# Tuning a nanobody against a CPCC family protein

The target is a CPCC family cysteine-rich protein from Bacilli.

Target sequence: MKGLINIRFKCDCCGYYTLVEESDEICPVCGWQEDNVQRRYPDSTGGANYEISLNEAKKSYEKLGVFNPKYINDVRKPLPEELPENNI

Starting nanobody, numbered sequentially rather than by an antibody scheme: QVQLVESGGGLVQAGGSLRLSCAASESIPSTYLMGWFRQAPGPEREFVATIGLSRGRLYYRNSVKGRFTISRDNAKNTVYLQMNNMKPEDTAVYYCAAANPYSRGGTDEIDYWGQGTQVTVSS

A model of the two together, with the target as the first chain:
Amino acid sequence: MKGLINIRFKCDCCGYYTLVEESDEICPVCGWQEDNVQRRYPDSTGGANYEISLNEAKKSYEKLGVFNPKYINDVRKPLPEELPENNI
Amino acid sequence: QVQLVESGGGLVQAGGSLRLSCAASESIPSTYLMGWFRQAPGPEREFVATIGLSRGRLYYRNSVKGRFTISRDNAKNTVYLQMNNMKPEDTAVYYCAAANPYSRGGTDEIDYWGQGTQVTVSS
């Protein structure tokens, strides 16, 4: 595993490679918490992201830079290593 | 092998209520979800609601949120779907289902299905 220390996983909401683990992690760029149910049923609400579905979260991120406007002050821009072109 | 048995379906007038039950024949692992899907004439089975067996996380199809409530009885391996303010669009065969959302197989397949119970909402 030494050659794989920096493997990152893509956030389902914003698409940046901000996650170290595949589940339950909160993305620091958009605020979305990974949820396998909402990944499978992207119009579902509930679970870790409360009232916001994945499809709604993607629209909010695209418009405002955060999955839920309530958390606008808790997020950051992606780092260079989190960009899709720097992850395979 | 786990068997899921639904009950509580039937005929109800629009605006009415029904409560569905789904009993599992044996304990289902806590990593699983249990819940409900439905199939109306023509369309595919659609997700309705699920509840996590560990922490009780609730998920709803957006169109039923506020009208339907999923719950479970931890001691009885049973989940319930309370359906209030029912509409003709809720008419369907309702299927109980259980699945491991963390399966490494990468499949969207449900691990266990019930046989289904008919719910009909008359206008």

Every structure and effect described here comes from a computed prediction of the interface, not from measurement.

## 1. What does L58A/Y59R/D108Y do to the starting design?

Prediction: The mutant is expected to be deleterious. In the starting binder's CDR2 loop, Tyr59 hydrogen-bonds to target Asp35 and rests against Asp35, Val37, Gln38, Gly46 and Gly47. Its neighbour Leu58 shares a backbone hydrogen bond with target Gly47, while Asp108 in CDR3 only grazes target Arg40.

The mutant cannot be placed reliably on the target. Losing the well-connected tyrosine is a plausible cause, but the three swaps are not separated. The starting sequence remains the working design.

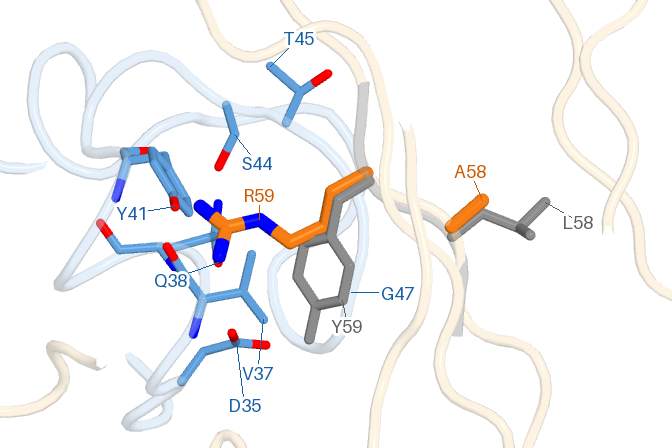
Y59R and L58A are overlaid on the earlier pose near target Asp35, Val37 and Gly47, with old side chains in gray, new ones in orange and target residues in blue. Here and below, any dashes link polar atoms that lie close in one sampled model; some don't hold up in repeat predictions, and the text doesn't count them.

## 2. How does Y59E/T107D fare?

Prediction: This pair is predicted to be deleterious, and it is dropped. Binder Tyr59 gives up its ring for a carboxylate, and Thr107, which brushes target Arg40, also becomes acidic. No dependable pose emerges. A glutamate at 59 might be repelled by target Asp35, though either swap could contribute.

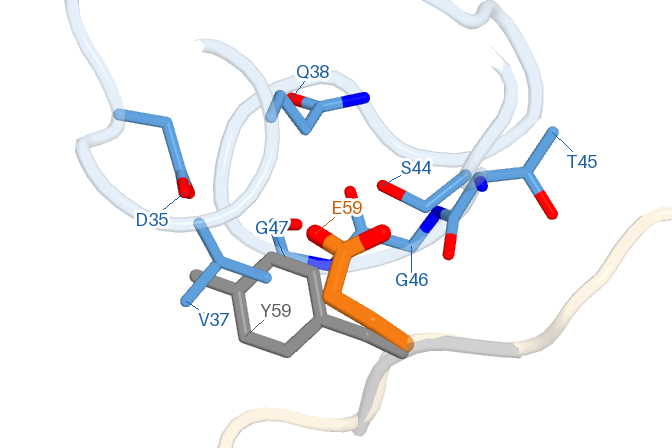
Y59E is laid onto the earlier pose beside target Asp35, Val37 and Gln38.

## 3. What comes of R57Y/D108E?

Prediction: The effect is predicted to be beneficial. Arg57 in CDR2 forms a salt bridge with target Asp35 and lies against Gly47, and the tyrosine keeps only the Gly47 contact. In CDR3, Asp108's glancing contact with target Arg40 gives way to a glutamate with no consistent partner.

A flat ring may suit the exposed backbone of a glycine, but the contacts do not clearly explain the gain or assign it to one swap. Both enter the working design.

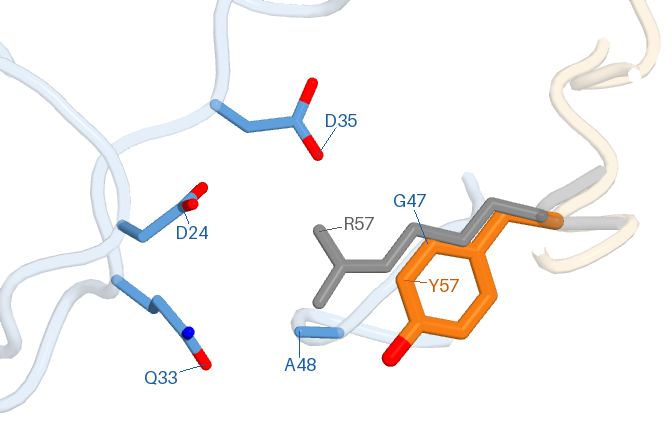
R57Y is shown near target Asp35, Gly47 and Ala48.

## 4. What happens with I110W?

Prediction: The swap is predicted to be beneficial. Ile110 in CDR3 scarcely reaches target Tyr41, whereas tryptophan forms a hydrogen bond with it. The indole is longer than isoleucine and carries an NH donor, which probably lets it engage a residue already in contact with the binder's framework Phe37 and Phe47. Trp110 is carried forward.

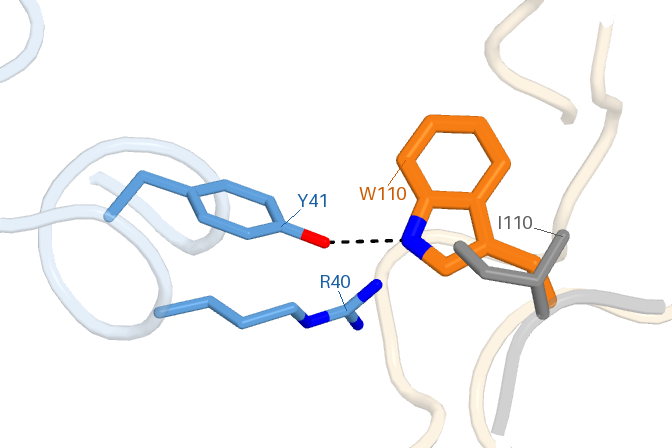
I110W appears alongside target Arg40 and Tyr41.

## 5. Does G105A make a difference?

Prediction: A neutral effect is expected. Neither glycine nor alanine at this CDR3 position holds a lasting contact with the target, so the added methyl group seems to have nothing to work with. The working design keeps Gly105.

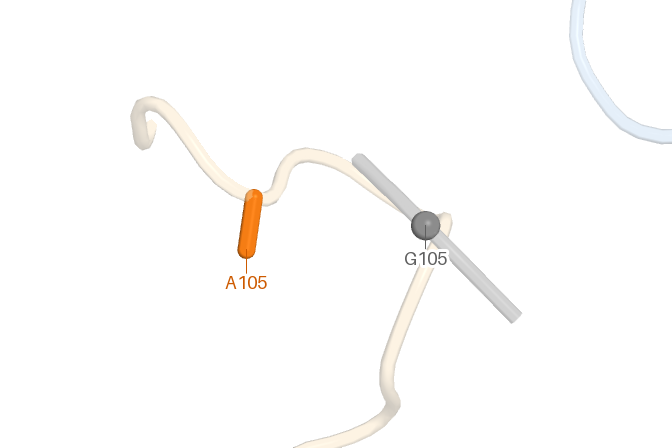
G105A is shown with the old binder laid onto the new pose and no target residue close enough to draw.

## 6. What is the effect of R104S?

Prediction: This mutant is predicted to be neutral. Arg104 in CDR3 has no stable partner on the target, and neither does serine, although binder Thr107 now settles against target Arg40. The arginine's length and charge appear to contribute little. The swap is not kept.

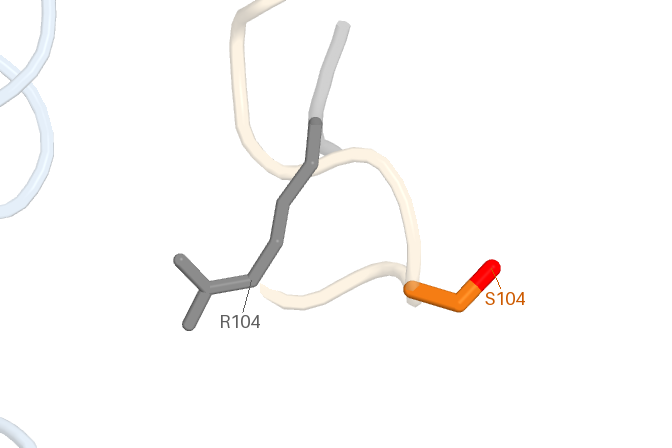
R104S is shown with the old binder superposed on the new pose, with no target residue in drawing range.

## 7. Where does Y59N/S103R lead?

Prediction: The pair is predicted to be strongly deleterious and is discarded. Binder Ser103 has no regular target contact to lose, but Tyr59 has its hydrogen bond to target Asp35 and all its surrounding packing. The mutant has no trustworthy pose. Asparagine can form hydrogen bonds but is probably too small to cover the same surface, and the new arginine may add a cost of its own.

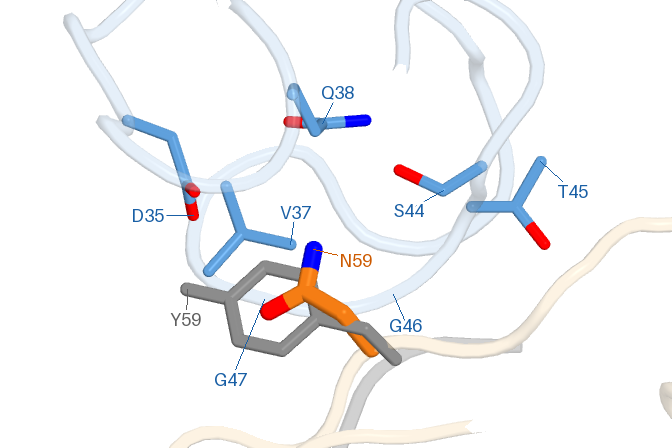
Y59N is drawn among target Asp35, Val37, Gln38 and Gly47.

## 8. How does R104F play out?

Prediction: Phenylalanine is predicted to be beneficial here. Where binder Arg104 finds no steady partner, the ring lies against target Val37 and Arg40. A nonpolar ring can cover both a valine and the hydrocarbon stem of an arginine. Since serine is neutral at this position, the gain likely comes from new packing and not simply from removing a positive charge. Phe104 joins the working design.

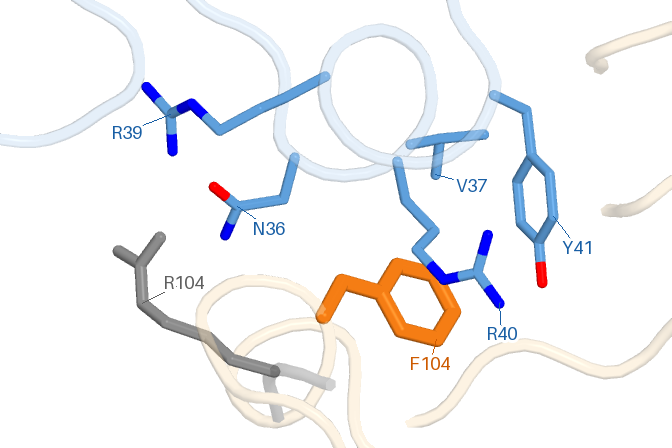
R104F is shown with target Asn36, Val37, Arg39, Arg40 and Tyr41.

## 9. What does L33Y/P101A/G106V bring?

Prediction: Together these swaps are predicted to be beneficial. Tyr33 in CDR1 contacts target Val37, as the leucine does. In CDR3, position 101 only skims target Asn36 with either proline or alanine, and position 106 has no persistent contact before or after.

The new contact lies elsewhere, between binder Glu108 and target Arg40. Replacing a proline and a glycine changes which backbone shapes are accessible, so CDR3 may settle differently. No single swap can take the credit, and all three are kept.

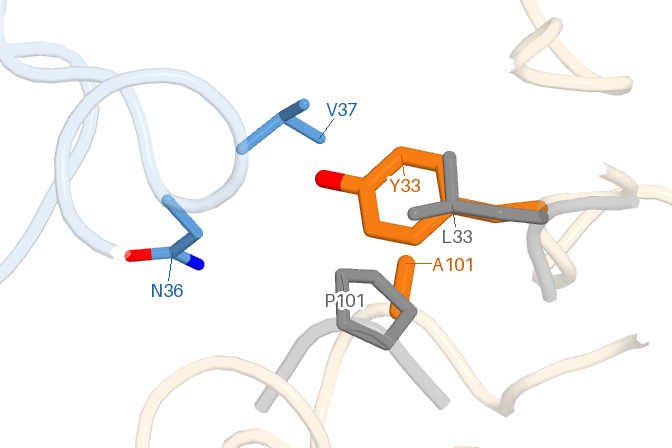
L33Y and P101A appear near target Asn36 and Val37.

## 10. What follows from Y33S/Y59F/G105E?

Prediction: A strongly deleterious effect is expected, so the working design stands. In that design, Tyr33 leans on target Val37, Tyr59 hydrogen-bonds to target Asp35, and Gly105 lightly touches target Asn36 and Arg39. The mutant's placement is too uncertain to read contacts from.

Phenylalanine lacks the hydroxyl that suits Tyr59 to an aspartate partner. That loss may matter, but so may shrinking residue 33 or putting a charge at 105.

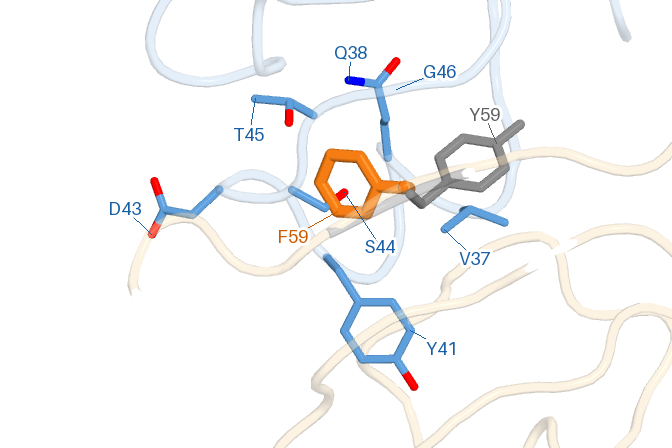
Y59F is overlaid on the earlier pose near target Val37, Gln38 and Gly46.

## 11. How does the design respond to Y57R/L58I/W110I?

Prediction: This combination is predicted to be strongly deleterious and is set aside. It replaces binder Tyr57, which by now covers target Gly47 and Ala48, and Trp110, the hydrogen-bond partner of target Tyr41. It also puts a β-branched residue at 58, where the binder's backbone pairs with target Gly47.

No reliable pose results. Two of the swaps undo changes from beneficial mutants, which may account for the drop, but the part played by Ile58 is unknown.

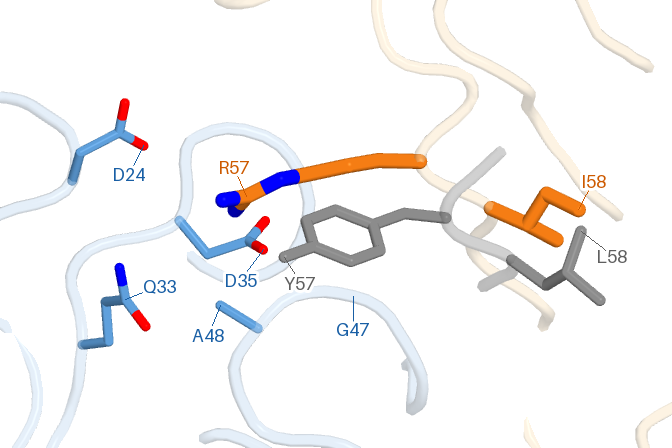
Y57R and L58I are drawn with target Asp35, Gly47 and Ala48.

## 12. Does S54G change the picture?

Prediction: The swap is predicted to be neutral. This CDR2 position makes no sustained target contact as either serine or glycine, so the side chain looks dispensable. With nothing gained, Ser54 stays.

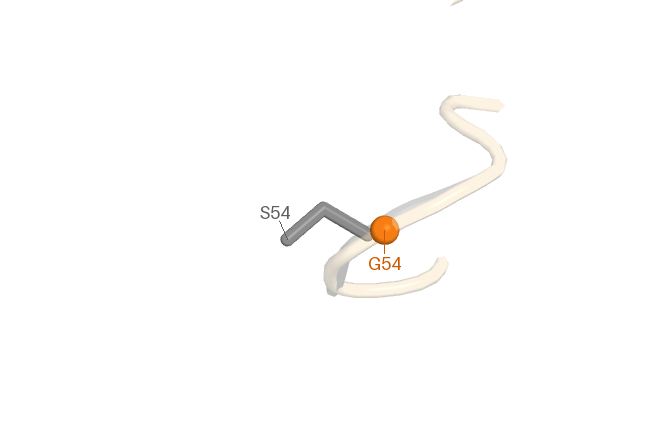
S54G is shown with no target residue near enough to include.

## 13. What about Y59H?

Prediction: Histidine is predicted to be strongly deleterious. Yet it keeps the tyrosine's hydrogen bond to target Asp35 and its packing against Asp35, Val37, Gln38, Gly46 and Gly47. The only contact lost is between binder Tyr57 and target Ala48.

That hardly explains so large a drop. The smaller, more polar ring may fill the site less well even while touching the same residues. The working design retains Tyr59.

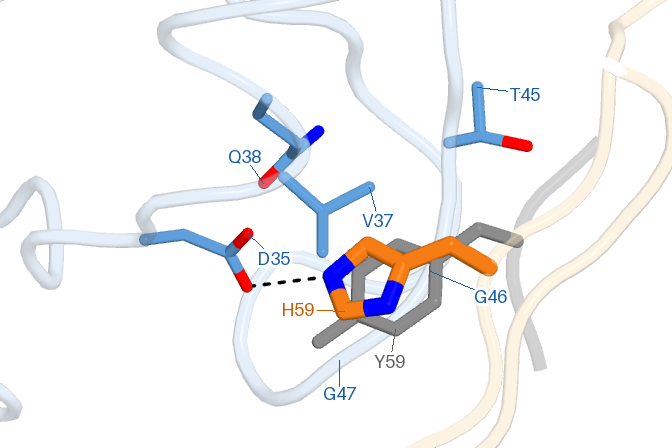
Y59H is shown among target Asp35, Val37, Gln38, Gly46 and Gly47.

## 14. What results from Y33F/T50V/Y59V?

Prediction: The mutant is expected to be deleterious and is not adopted. Binder positions 33 and 50 both stay against target Val37. Val59 also touches Val37, but loses the Asp35 hydrogen bond and the rest of the tyrosine's packing.

Binder Tyr57 leaves target Ala48, hydrogen-bonds to Asp35, and contacts both Asp35 and Val37. It may be partly standing in for the missing tyrosine, without making up the loss.

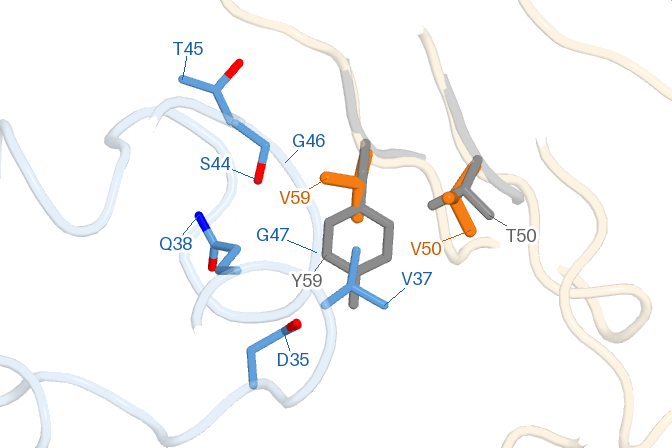
Y59V and T50V appear beside target Asp35, Val37 and Gln38.

## 15. How does E108D compare?

Prediction: The shorter acid is predicted to be neutral. Like binder Glu108, the aspartate rests against target Arg40, and it adds a salt bridge to target Arg39. Binder Gly105 also gains a backbone hydrogen bond to Arg39.

These extra contacts bring no clear benefit, perhaps because polar groups must give up interactions with water to pair with each other. Glu108 remains.

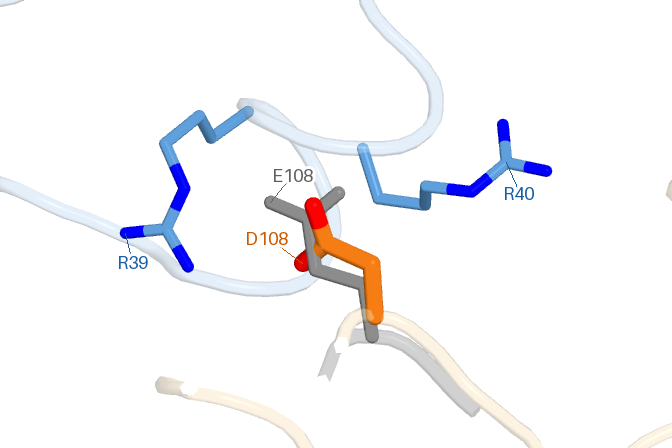
E108D is drawn next to target Arg39 and Arg40.

## 16. What does G105A/T107E do?

Prediction: The expected effect is neutral. Binder position 105 grazes target Asn36 and Arg39 with or without the methyl group, and neither residue at 107 holds on to the target. A salt bridge appears elsewhere, between framework Lys65 and target Glu51, without shifting the outcome. Neither swap is carried forward.

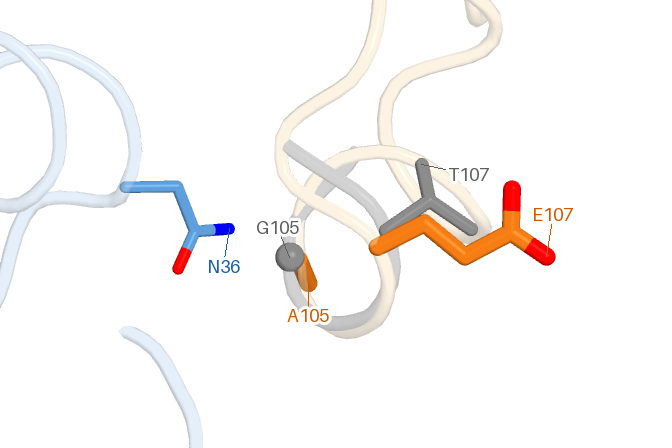
G105A and T107E are shown with target Asn36.

## 17. Where does W110V leave the design?

Prediction: Valine is predicted to be strongly deleterious. Binder Trp110 hydrogen-bonds to target Tyr41, while the mutant yields no credible pose. Like the original isoleucine, valine is short and has no side-chain donor, which suggests that this position benefits from the indole's reach, its hydrogen bond or both. Trp110 is retained.

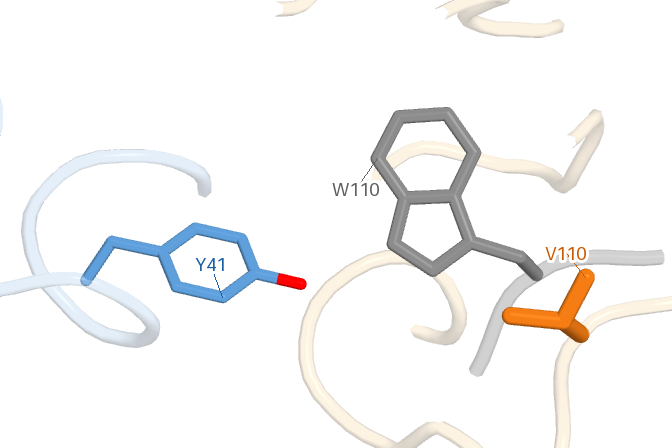
W110V appears beside target Tyr41.

## 18. What does Y59R do on its own?

Prediction: This swap is predicted to be strongly deleterious, and the working design is unchanged. Without binder Tyr59, its bond to target Asp35 and its broad packing, the complex cannot be modelled with confidence. Arginine could in principle pair with an aspartate, but the site seems to depend on the shape of a phenol ring more than on opposite charge.

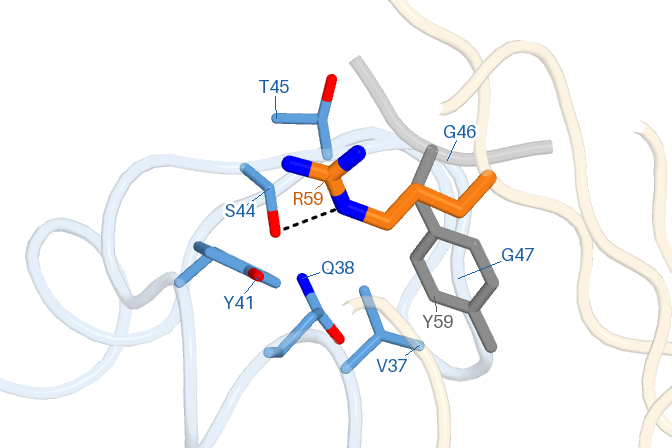
Y59R is shown near target Val37, Gln38, Tyr41 and Gly47.

## The resulting design

The best design overall is mutant 9, which carries L33Y/R57Y/P101A/R104F/G106V/D108E/I110W relative to the start. It is predicted to be far better than the starting nanobody, and its modelled interface is moderately confident.

Final sequence: QVQLVESGGGLVQAGGSLRLSCAASESIPSTYYMGWFRQAPGPEREFVATIGLSRGYLYYRNSVKGRFTISRDNAKNTVYLQMNNMKPEDTAVYYCAAANAYSFGVTEEWDYWGQGTQVTVSS

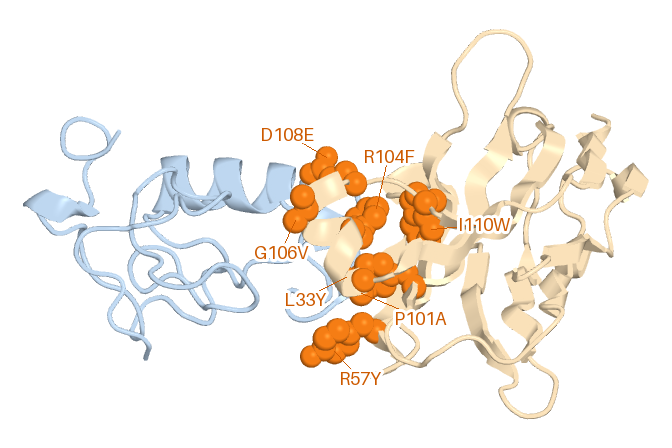
The final complex is shown with the target in pale blue, the binder in pale orange and the side chains that differ from the start as orange spheres.

## What this target wants from a binder

Above all, the predictions favor tyrosine at binder position 59, where it hydrogen-bonds to target Asp35 and spans Val37, Gln38, Gly46 and Gly47. On either side, binder Leu58 and Tyr60 pair backbone to backbone with target Gly47 and Thr45.

Around that core, the predictions favor aromatic side chains. Single swaps support Trp110, which hydrogen-bonds to target Tyr41, and Phe104, which lies against target Asn36 and Arg40 in the final model. Tyr57 on target Gly47 and Ala48, Tyr33 on target Val37, and Glu108 on target Arg40 are less certain preferences, because each arrives with other swaps. The binder's framework also contributes, with Phe37 and Phe47 against target Tyr41.

The main things to avoid are replacing Tyr59 and shrinking Trp110 to a small aliphatic residue. At 59, histidine and arginine are predicted to be strongly deleterious alone, and the combinations containing glutamate, asparagine, phenylalanine or valine all lose ground too. Small swaps at binder positions 54 and 105, and added salt bridges to target Arg39 or Glu51, bring no clear predicted gain.